A nanobody against the DNA repair protein RadC

The surface that this nanobody covers on RadC, a DNA repair protein from Eubacteriales, is built around a helical stretch bearing arginines, glutamates and a leucine. Aromatic side chains form one neighbouring patch, and a mixture of aliphatic and small polar side chains forms another.

The target sequence, which may be one domain of the protein: MKIVKYKVLLNEDNKNVLVKENAQLYYCAGGVLNSPEKIVQMCNEVLQANRLAEEYIWLLAFNTKNRLIGLFEISHGAVDLSILRPREVFIRLFLCGAVSFILVHNHPSGDPTPSQEDMAATERHIEVGKTMGIPLLDHIIIGSDDRGGNFYFSMRERNLELFEPRE

The starting nanobody (VHH), 120 residues long: DVQLVESGGGLVQAGGSLRLSCAASGFTISDSFVYWGRQAPGKGREWVSDISGKRSIKYYASSVKGRFTISRDNAKNTLYLQMNNLKPEDTALYYCVKVDQNNWNTLNVWGQGTQVTVSS

This is the structural model for those sequences.
Amino acid sequence: MKIVKYKVLLNEDNKNVLVKENAQLYYCAGGVLNSPEKIVQMCNEVLQANRLAEEYIWLLAFNTKNRLIGLFEISHGAVDLSILRPREVFIRLFLCGAVSFILVHNHPSGDPTPSQEDMAATERHIEVGKTMGIPLLDHIIIGSDDRGGNFYFSMRERNLELFEPRE
Amino acid sequence: DVQLVESGGGLVQAGGSLRLSCAASGFTISDSFVYWGRQAPGKGREWVSDISGKRSIKYYASSVKGRFTISRDNAKNTLYLQMNNLKPEDTALYYCVKVDQNNWNTLNVWGQGTQVTVSS
Repeated sequence: MKIVKYKVLLNEDNKNVLVKENAQLYYCAGGVLNSPEKIVQMCNEVLQANRLAEEYIWLLAFNTKNRLIGLFEISHGAVDLSILRPREVFIRLFLCGAVSFILVHNHPSGDPTPSQEDMAATERHIEVGKTMGIPLLDHIIIGSDDRGGNFYFSMRERNLELFEPRE
Repeated sequence: DVQLVESGGGLVQAGGSLRLSCAASGFTISDSFVYWGRQAPGKGREWVSDISGKRSIKYYASSVKGRFTISRDNAKNTLYLQMNNLKPEDTALYYCVKVDQNNWNTLNVWGQGTQVTVSS
């Protein structure tokens, strides 16, 4: 599959536009990123997410066939998830025509355990996603171990009722 | 017949300890993602701890780290939660969840839970 990383820039009329930053080929068994493990594997290979010295937030945008249609870096450095606004996320989702999305961030410490801020950001984006008709599928925190394997915390795996309320 | 049966709850004074058990049947616990959750009165469900896969890596919610210890006995197909230095805030129904890790239409299996009540 083709992984395309985008930026949002202003054009000459001060309008938001998508600009391709780069693209690379990525092999995924079955051709879709349909599990947390597959998402983490891709992020570690394409973004080196488990090796970054700073905290990053990425947005993964999907179409109706569960295909990745855009990868965005939302922020890096002194990341504060308590102030991550849905406005920044949904501008990108609307511009690329996404029908669903995943949030990914890394913990440079290697410990993928969520903070209270991580939980609050997850709940906030679930709520707004339901209202906008573009649901948050998962929020995944990438850590590391000394052996370079995939090491992560999936909010959906541990909080499925939050994402999929029962009838 | 996938089932999870929790036991070991009860009433305990603050500072005390309890050990919870989660007996799994109908599947092999070491081949699955199974976690401890809890639900306090009038609050939503909260993930507490799990022990991950082949490497047996232990994860804890920040509110219990250093006080709770998760373990797994593969021969008994049982997950344990040792809870030390219990606080009134730990009062909840404690339950196990088997997570279906396939794609976004995940279906989980829930245990009935065991009540833990911590008095001051």

Each chain is numbered sequentially as shown, without an antibody numbering scheme. All structures and changes in binding described here are computed predictions, not measurements.

At the start, binder F33 in CDR1 lies against E157 and R158 of the target helix. In CDR2, binder D50 and R55 form salt bridges with target R158 and D145, respectively. In CDR3, binder W104 nestles among target N34, S35, I102, L137 and R156. Each round makes one mutation in the current lead, the best design up to that point.

Round 1. N105M replaces a CDR3 asparagine that only grazes target R156 with a longer, nonpolar methionine. Following this mutation, the target is predicted to be bound far worse than by the starting design, which remains the lead. The variant cannot be placed reliably on the target. So slight an original contact does not explain the loss; the asparagine may instead help shape the loop.

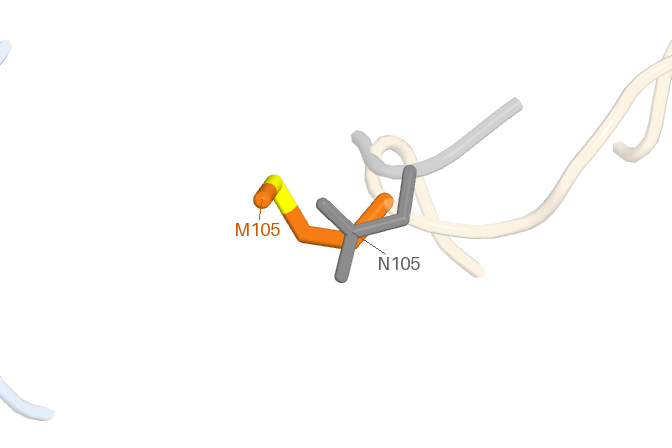
N105M is shown with the old side chain gray and the new one orange; target residues, blue in close-ups, are too distant to be drawn here. Throughout, dashed lines are the polar contacts of just the one model drawn; the description keeps to bonds found in a majority of the models.

Round 2. F33E puts a carboxylate in place of the CDR1 ring that rests against target E157 and R158. The predicted affinity conferred by F33E trails that of the current lead by a wide margin, and the mutation is dropped. No dependable binding arrangement emerges. Glutamate probably gives up a flat surface suited to these long target side chains while bringing a like charge close to E157.

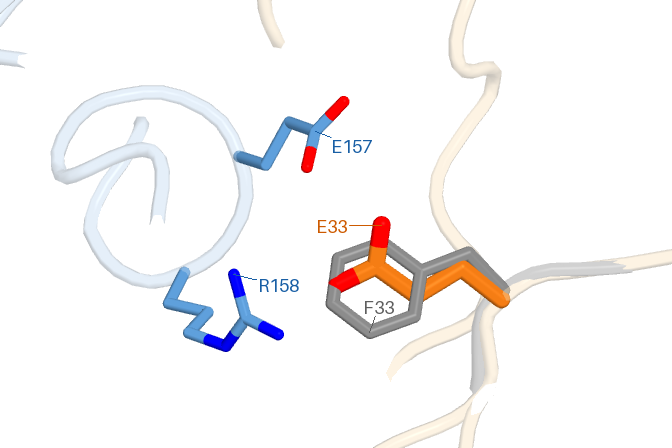
F33E is laid onto the earlier design's pose, beside target E157 and R158.

Round 3. N108D changes the CDR3 asparagine lying against target L160 to aspartate. In the prediction, this makes the nanobody a far looser binder than the current lead, so asparagine stays. The variant's position on the target is uncertain. Since the two side chains have nearly the same shape, the likely problem is charge: a carboxylate is costly to strip of water beside a leucine.

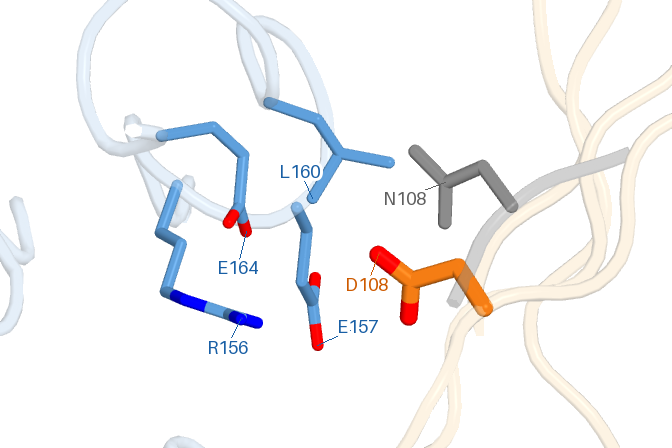
N108D is shown with target R156, E157, L160 and E164.

Round 4. T106Y exchanges a CDR3 threonine with no consistent target contact for tyrosine. With this mutation built in, the target is expected to find the nanobody a tighter partner, and the variant becomes the current lead. The tyrosine lies across target R156, E157 and L160, and binder W104 now reaches target I39. Binder Q101 lets go of target E157, and binder N103 loses its backbone hydrogen bond with target N34. Covering the helix with a broad ring seems to outweigh those losses.

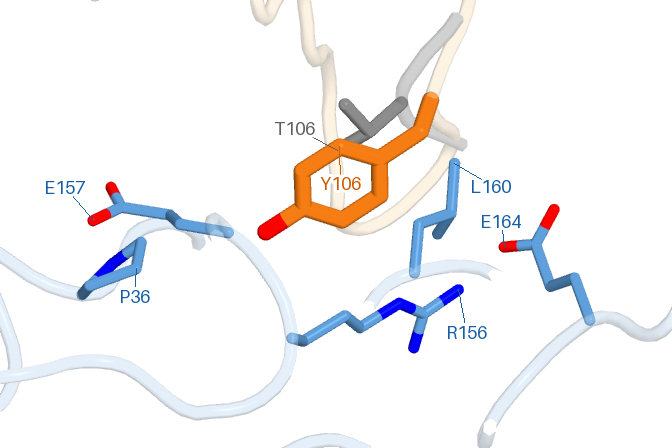
T106Y is shown with target P36, R156, E157, L160 and E164.

Round 5. V99Y enlarges the CDR3 valine that sits against target E157. Against the current lead, it likely loses heavily on predicted binding and is set aside. The complex has no trustworthy geometry from which to read new contacts. One possibility is crowding, since binder F33 and Y106 already lean on the same target glutamate.

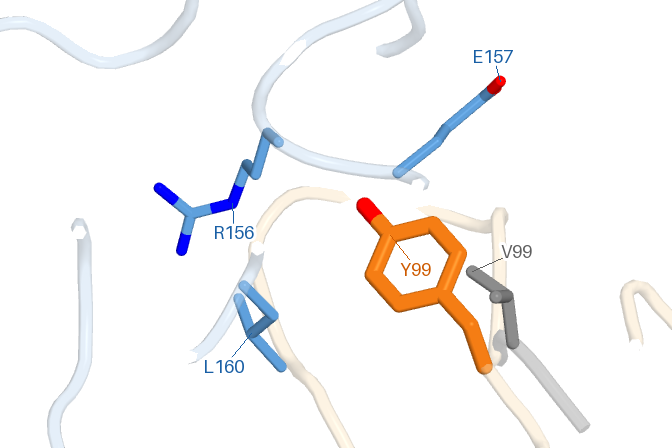
V99Y is shown with target R156, E157 and L160.

Round 6. N105P puts proline in place of the CDR3 asparagine, which in the current lead has no lasting contact with the target. Taken on its own, N105P appears to disfavor modelled binding strongly, and the lead is unchanged. No reliable bound structure results. Proline restricts the backbone and removes its amide hydrogen, but methionine also fares badly here, which suggests that the loop depends on something asparagine itself provides.

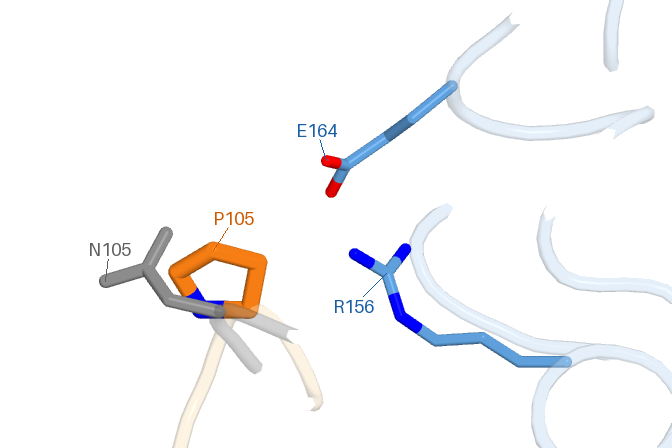
N105P is shown with target R156 and E164.

Round 7. Q101D shortens and charges a CDR3 side chain that hydrogen bonds to the backbone of target N34. Following Q101D, the target is expected to be bound far more weakly than by the current lead, so glutamine is kept. The variant finds no convincing placement. Aspartate has less reach and no side-chain hydrogen bond donor, so it may be unable to keep the link to that backbone.

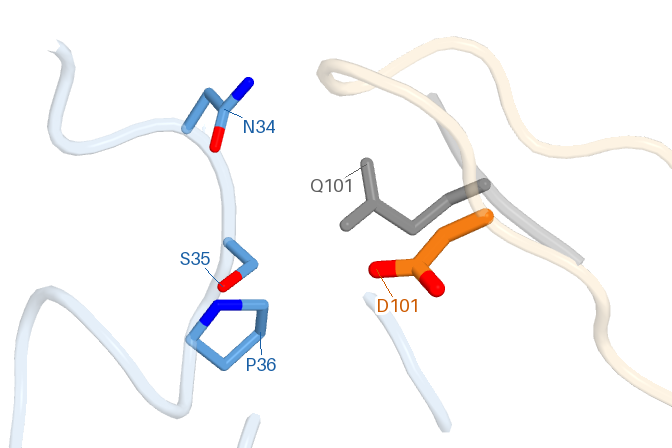
Q101D is shown with target N34, S35 and P36.

Round 8. V99Q trades the binder valine beside target E157 for a flexible, polar glutamine. The computed affinity falls far behind that of the current lead, and valine stays. Glutamine only brushes target E157 and L160. Other contacts rearrange: binder Y59 leaves target P112 for F153 and R158, and binder Y35 loses target R158. Together with the tyrosine result, this suggests that position 99 suits a compact, nonpolar side chain.

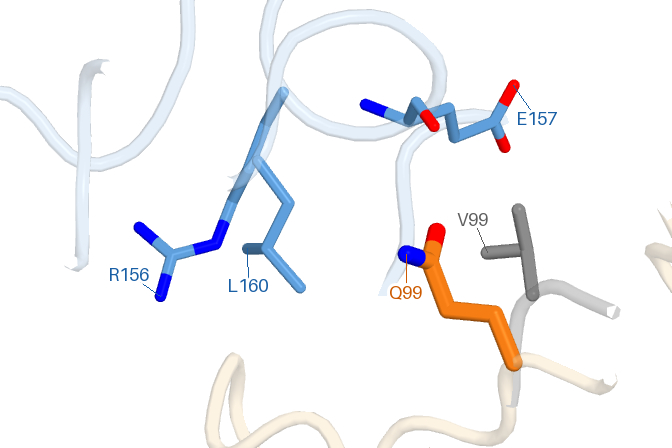
V99Q is shown with target R156, E157 and L160.

Round 9. Y59N removes a CDR2 ring that rests on target P112 and F151. The mutation is predicted to make the binder about as tight as the current lead, which keeps its tyrosine. Asparagine makes only glancing contact with target T113, F151 and R158. The contacts do not explain why losing the ring costs so little; this part of the interface may simply be tolerant.

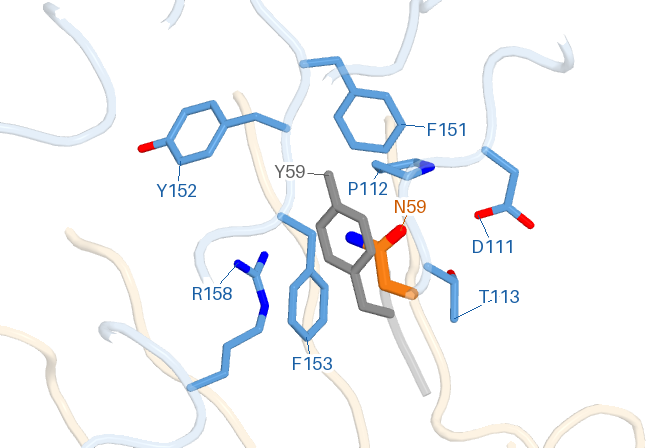
Y59N is shown with target residues including P112, T113, F151 and R158.

Round 10. Y106A cuts the binder tyrosine spanning target R156, E157 and L160 back to a methyl group. If it is introduced, the target is predicted to find the nanobody a far looser partner, so the lead stands. Alanine holds no steady contact. Binder Q101 regains target E157, but binder W104 loses target I39, D138 and a backbone hydrogen bond with R156. The ring may therefore both cover the helix and help seat the nearby tryptophan.

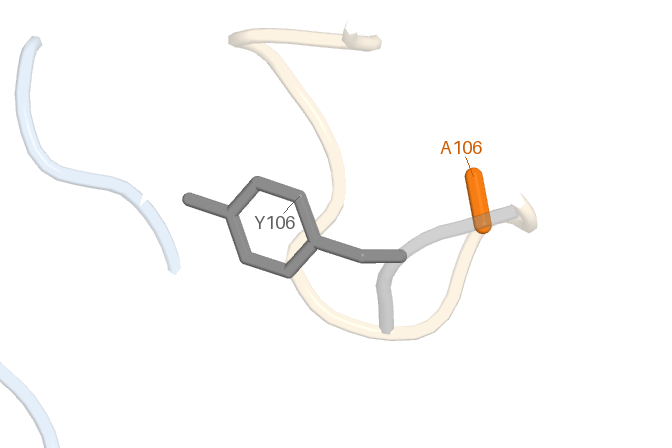
Y106A is shown with the old binder laid onto the new pose and no target residue close enough to be drawn.

Round 11. S52R lengthens a CDR2 serine that makes no regular contact with the target. Against the current lead, S52R wins on predicted binding and is carried forward, giving T106Y+S52R. The arginine forms a hydrogen bond to target Y152 and a salt bridge with target E157. It also approaches the like charge of target R158, but its new polar interactions apparently more than offset any repulsion.

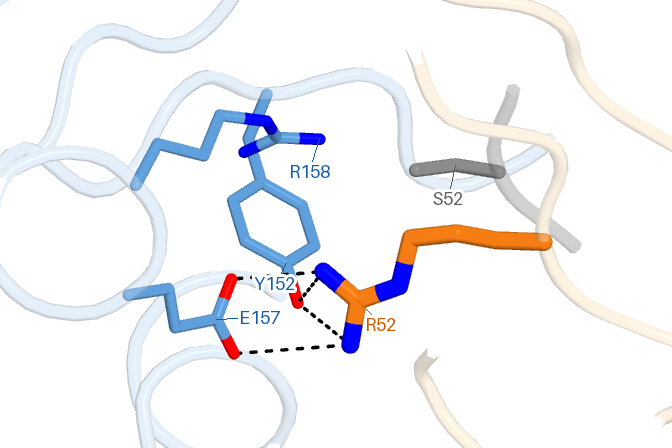
S52R is shown with target Y152, E157 and R158.

Round 12. Y106E substitutes glutamate for the binder ring lying over target R156, E157 and L160. On its own, the mutation appears highly unfavorable to computed binding and is not kept. Glutamate finds no stable partner, not even target R156. Binder Q101 gains hydrogen bonds to target Y152 and E157, while binder W104 gains contact with target R156 and loses L137. Loss of the ring is the likely cause, perhaps compounded by repulsion from target E157.

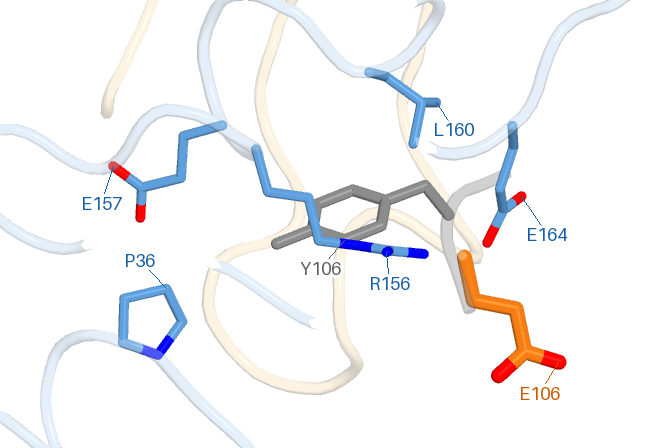
Y106E is shown with target P36, R156, E157, L160 and E164.

Round 13. Y106K puts a positive charge in place of the same tyrosine against target R156, E157 and L160. Following this change, the target is predicted to be bound far worse than by the current lead, which is retained. The binder shifts, lysine settles against target E164, and binder W104 parts from target S35, P36 and I39. New contacts, including binder V99 with target L160, seem unable to compensate. Neither charge appears to substitute for the aromatic surface.

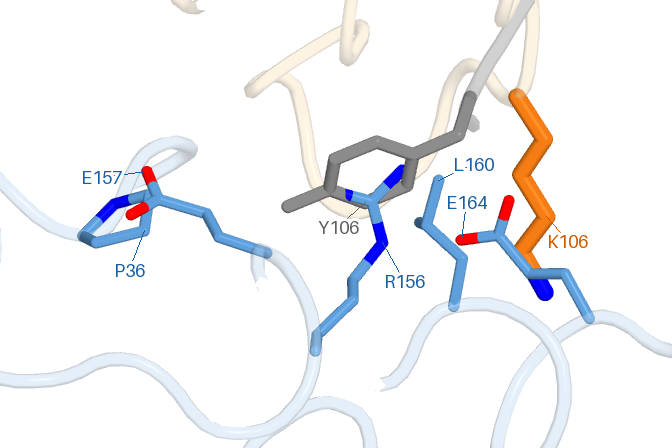
Y106K is shown with target P36, R156, E157, L160 and E164.

Round 14. R52W replaces the binder arginine that bonds to target Y152 and E157, close to R158, with tryptophan. The modelled affinity conferred by R52W trails that of the current lead, so arginine stays. The indole rests against target Y152, but the hydrogen bond and salt bridge are gone. Aromatic contact probably recovers only part of what those polar interactions supply.

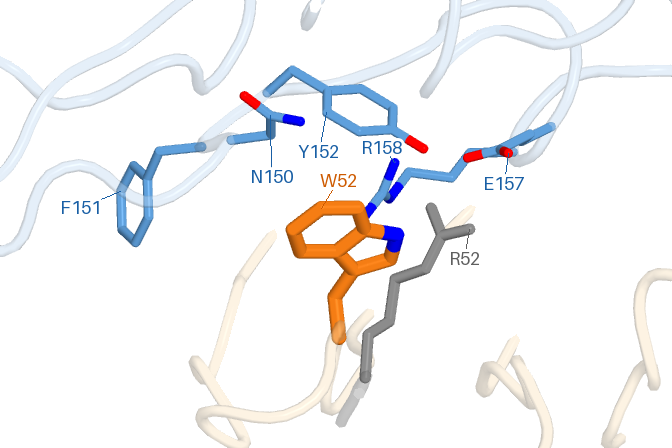
R52W is shown with target N150, F151, Y152, E157 and R158.

Round 15. Y106L swaps the binder tyrosine on target R156, E157 and L160 for a branched aliphatic side chain. This is expected to make the nanobody a much looser binder than the current lead, and it is not adopted. Leucine keeps target R156 and L160 but misses E157, while binder Q101 and N108 gain contact with target P36 and L160, respectively. Hydrophobicity alone seems insufficient, and the reach and flatness of tyrosine probably matter.

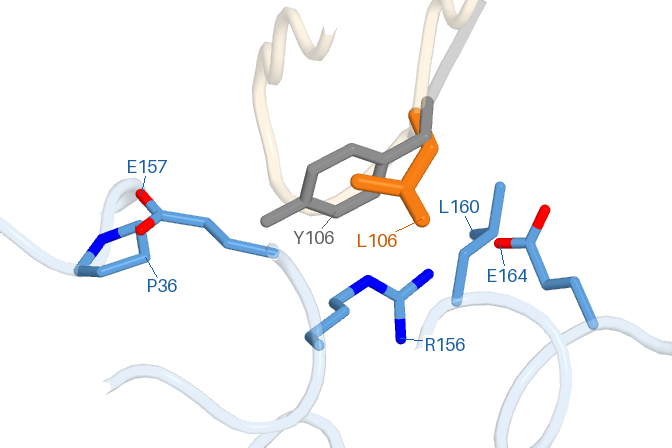
Y106L is shown with target P36, R156, E157, L160 and E164.

Round 16. N108Q adds a methylene to the CDR3 asparagine, which by now only skims target L160. With N108Q engineered in, the target is predicted to find the nanobody a tighter partner, and the current lead becomes T106Y+S52R+N108Q. Glutamine makes fuller contact with target L160, and binder framework residue K65 gains a hydrogen bond to target T113. The longer side chain plausibly closes a small gap while staying uncharged, though the distant bond may also contribute.

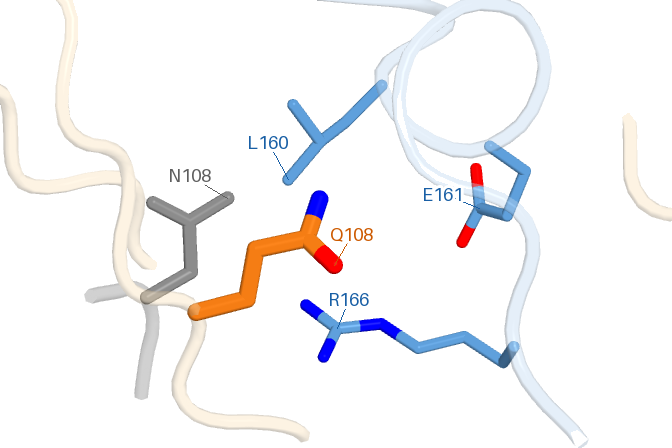
N108Q is shown with target L160, E161 and R166.

Round 17. R52L puts leucine in place of the binder arginine that hydrogen bonds to target Y152 and pairs with target E157. Against the current lead, it loses by a large margin on predicted binding and is discarded. Leucine scarcely reaches target Y152. Binder Y59 also loses target R158, and binder K65 its bond to target T113. Leucine presumably offers neither the polar reach of arginine nor the broad face of tryptophan.

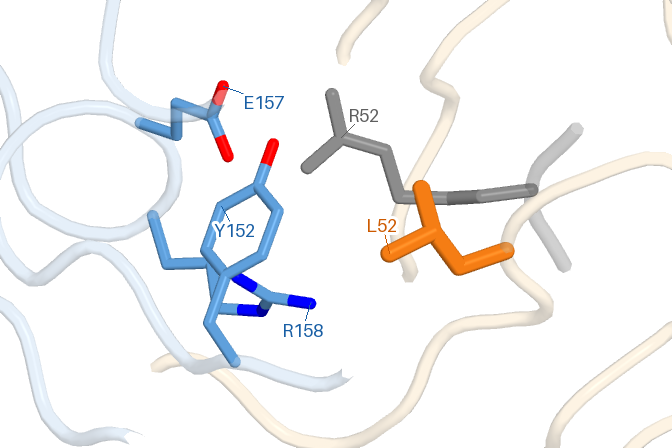
R52L is shown with target Y152, E157 and R158.

Round 18. Y106N places a small amide where the binder tyrosine covers target R156, E157 and L160. Taken alone, it appears to weaken predicted binding greatly, and the lead holds. Asparagine retains only target L160. Binder Q101 moves from target N34 and S35 to E157, binder N103 regains its backbone bond with target N34, and binder K65 loses target T113. As with the other replacements here, incomplete coverage of the helix is the likely cost.

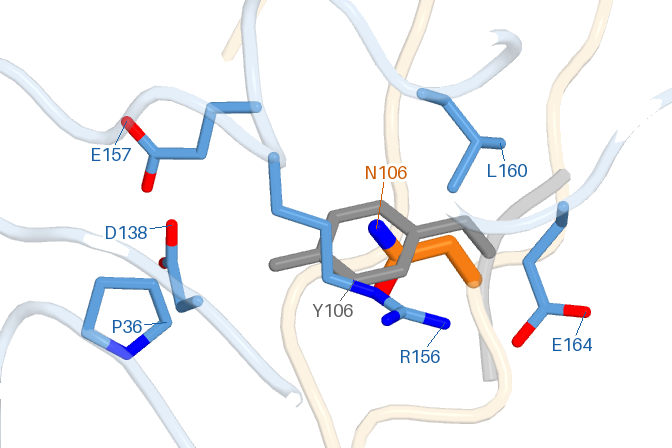
Y106N is shown with target residues including R156, E157 and L160.

The best design overall is T106Y+S52R+N108Q, which is predicted to bind far better than the start and has a confidently modelled interface.

Its sequence: DVQLVESGGGLVQAGGSLRLSCAASGFTISDSFVYWGRQAPGKGREWVSDIRGKRSIKYYASSVKGRFTISRDNAKNTLYLQMNNLKPEDTALYYCVKVDQNNWNYLQVWGQGTQVTVSS

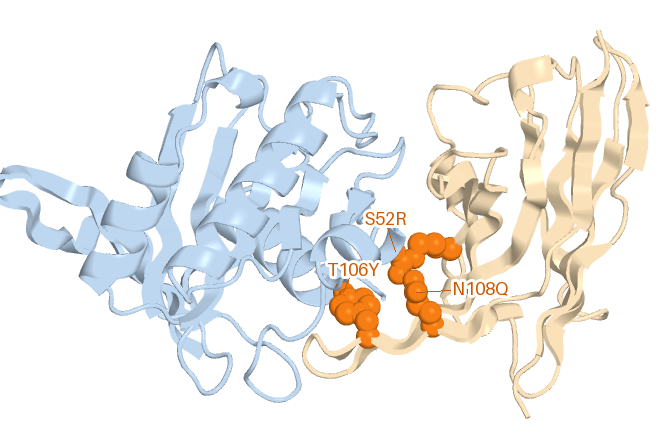
The whole final complex is shown with the target pale blue, the binder pale orange and the side chains of T106Y+S52R+N108Q as orange spheres.

The predictions favor a binder that surrounds the target helix from R156 to L160 with aromatic rings and well-placed charges. Binder F33 and Y106 supply the rings, and tyrosine at 106 outperforms every small, aliphatic, polar or charged alternative tried. Binder R52 pairs with target E157 and bonds to target Y152, alongside the salt bridge from binder D50 to target R158. A compact valine is favored at binder position 99, and a neutral glutamine long enough to meet target L160 at position 108.

Beside the helix, the predictions favor keeping binder Q101, which bonds to the backbone of target N34, and binder N105, despite its lack of steady contact. Binder W104 fills the patch around target I39, I102 and L137, while binder W47 and I57 cover target F153 and F151. These three are never mutated, so their importance is inferred from contacts alone. Binder position 59 tolerates asparagine in the one background tested.

The changes to avoid, by these predictions, are acidic side chains at binder positions 33, 101, 106 and 108, larger residues at 99, nonpolar replacements for the arginine at 52, methionine or proline at 105, and loss of the ring at 106.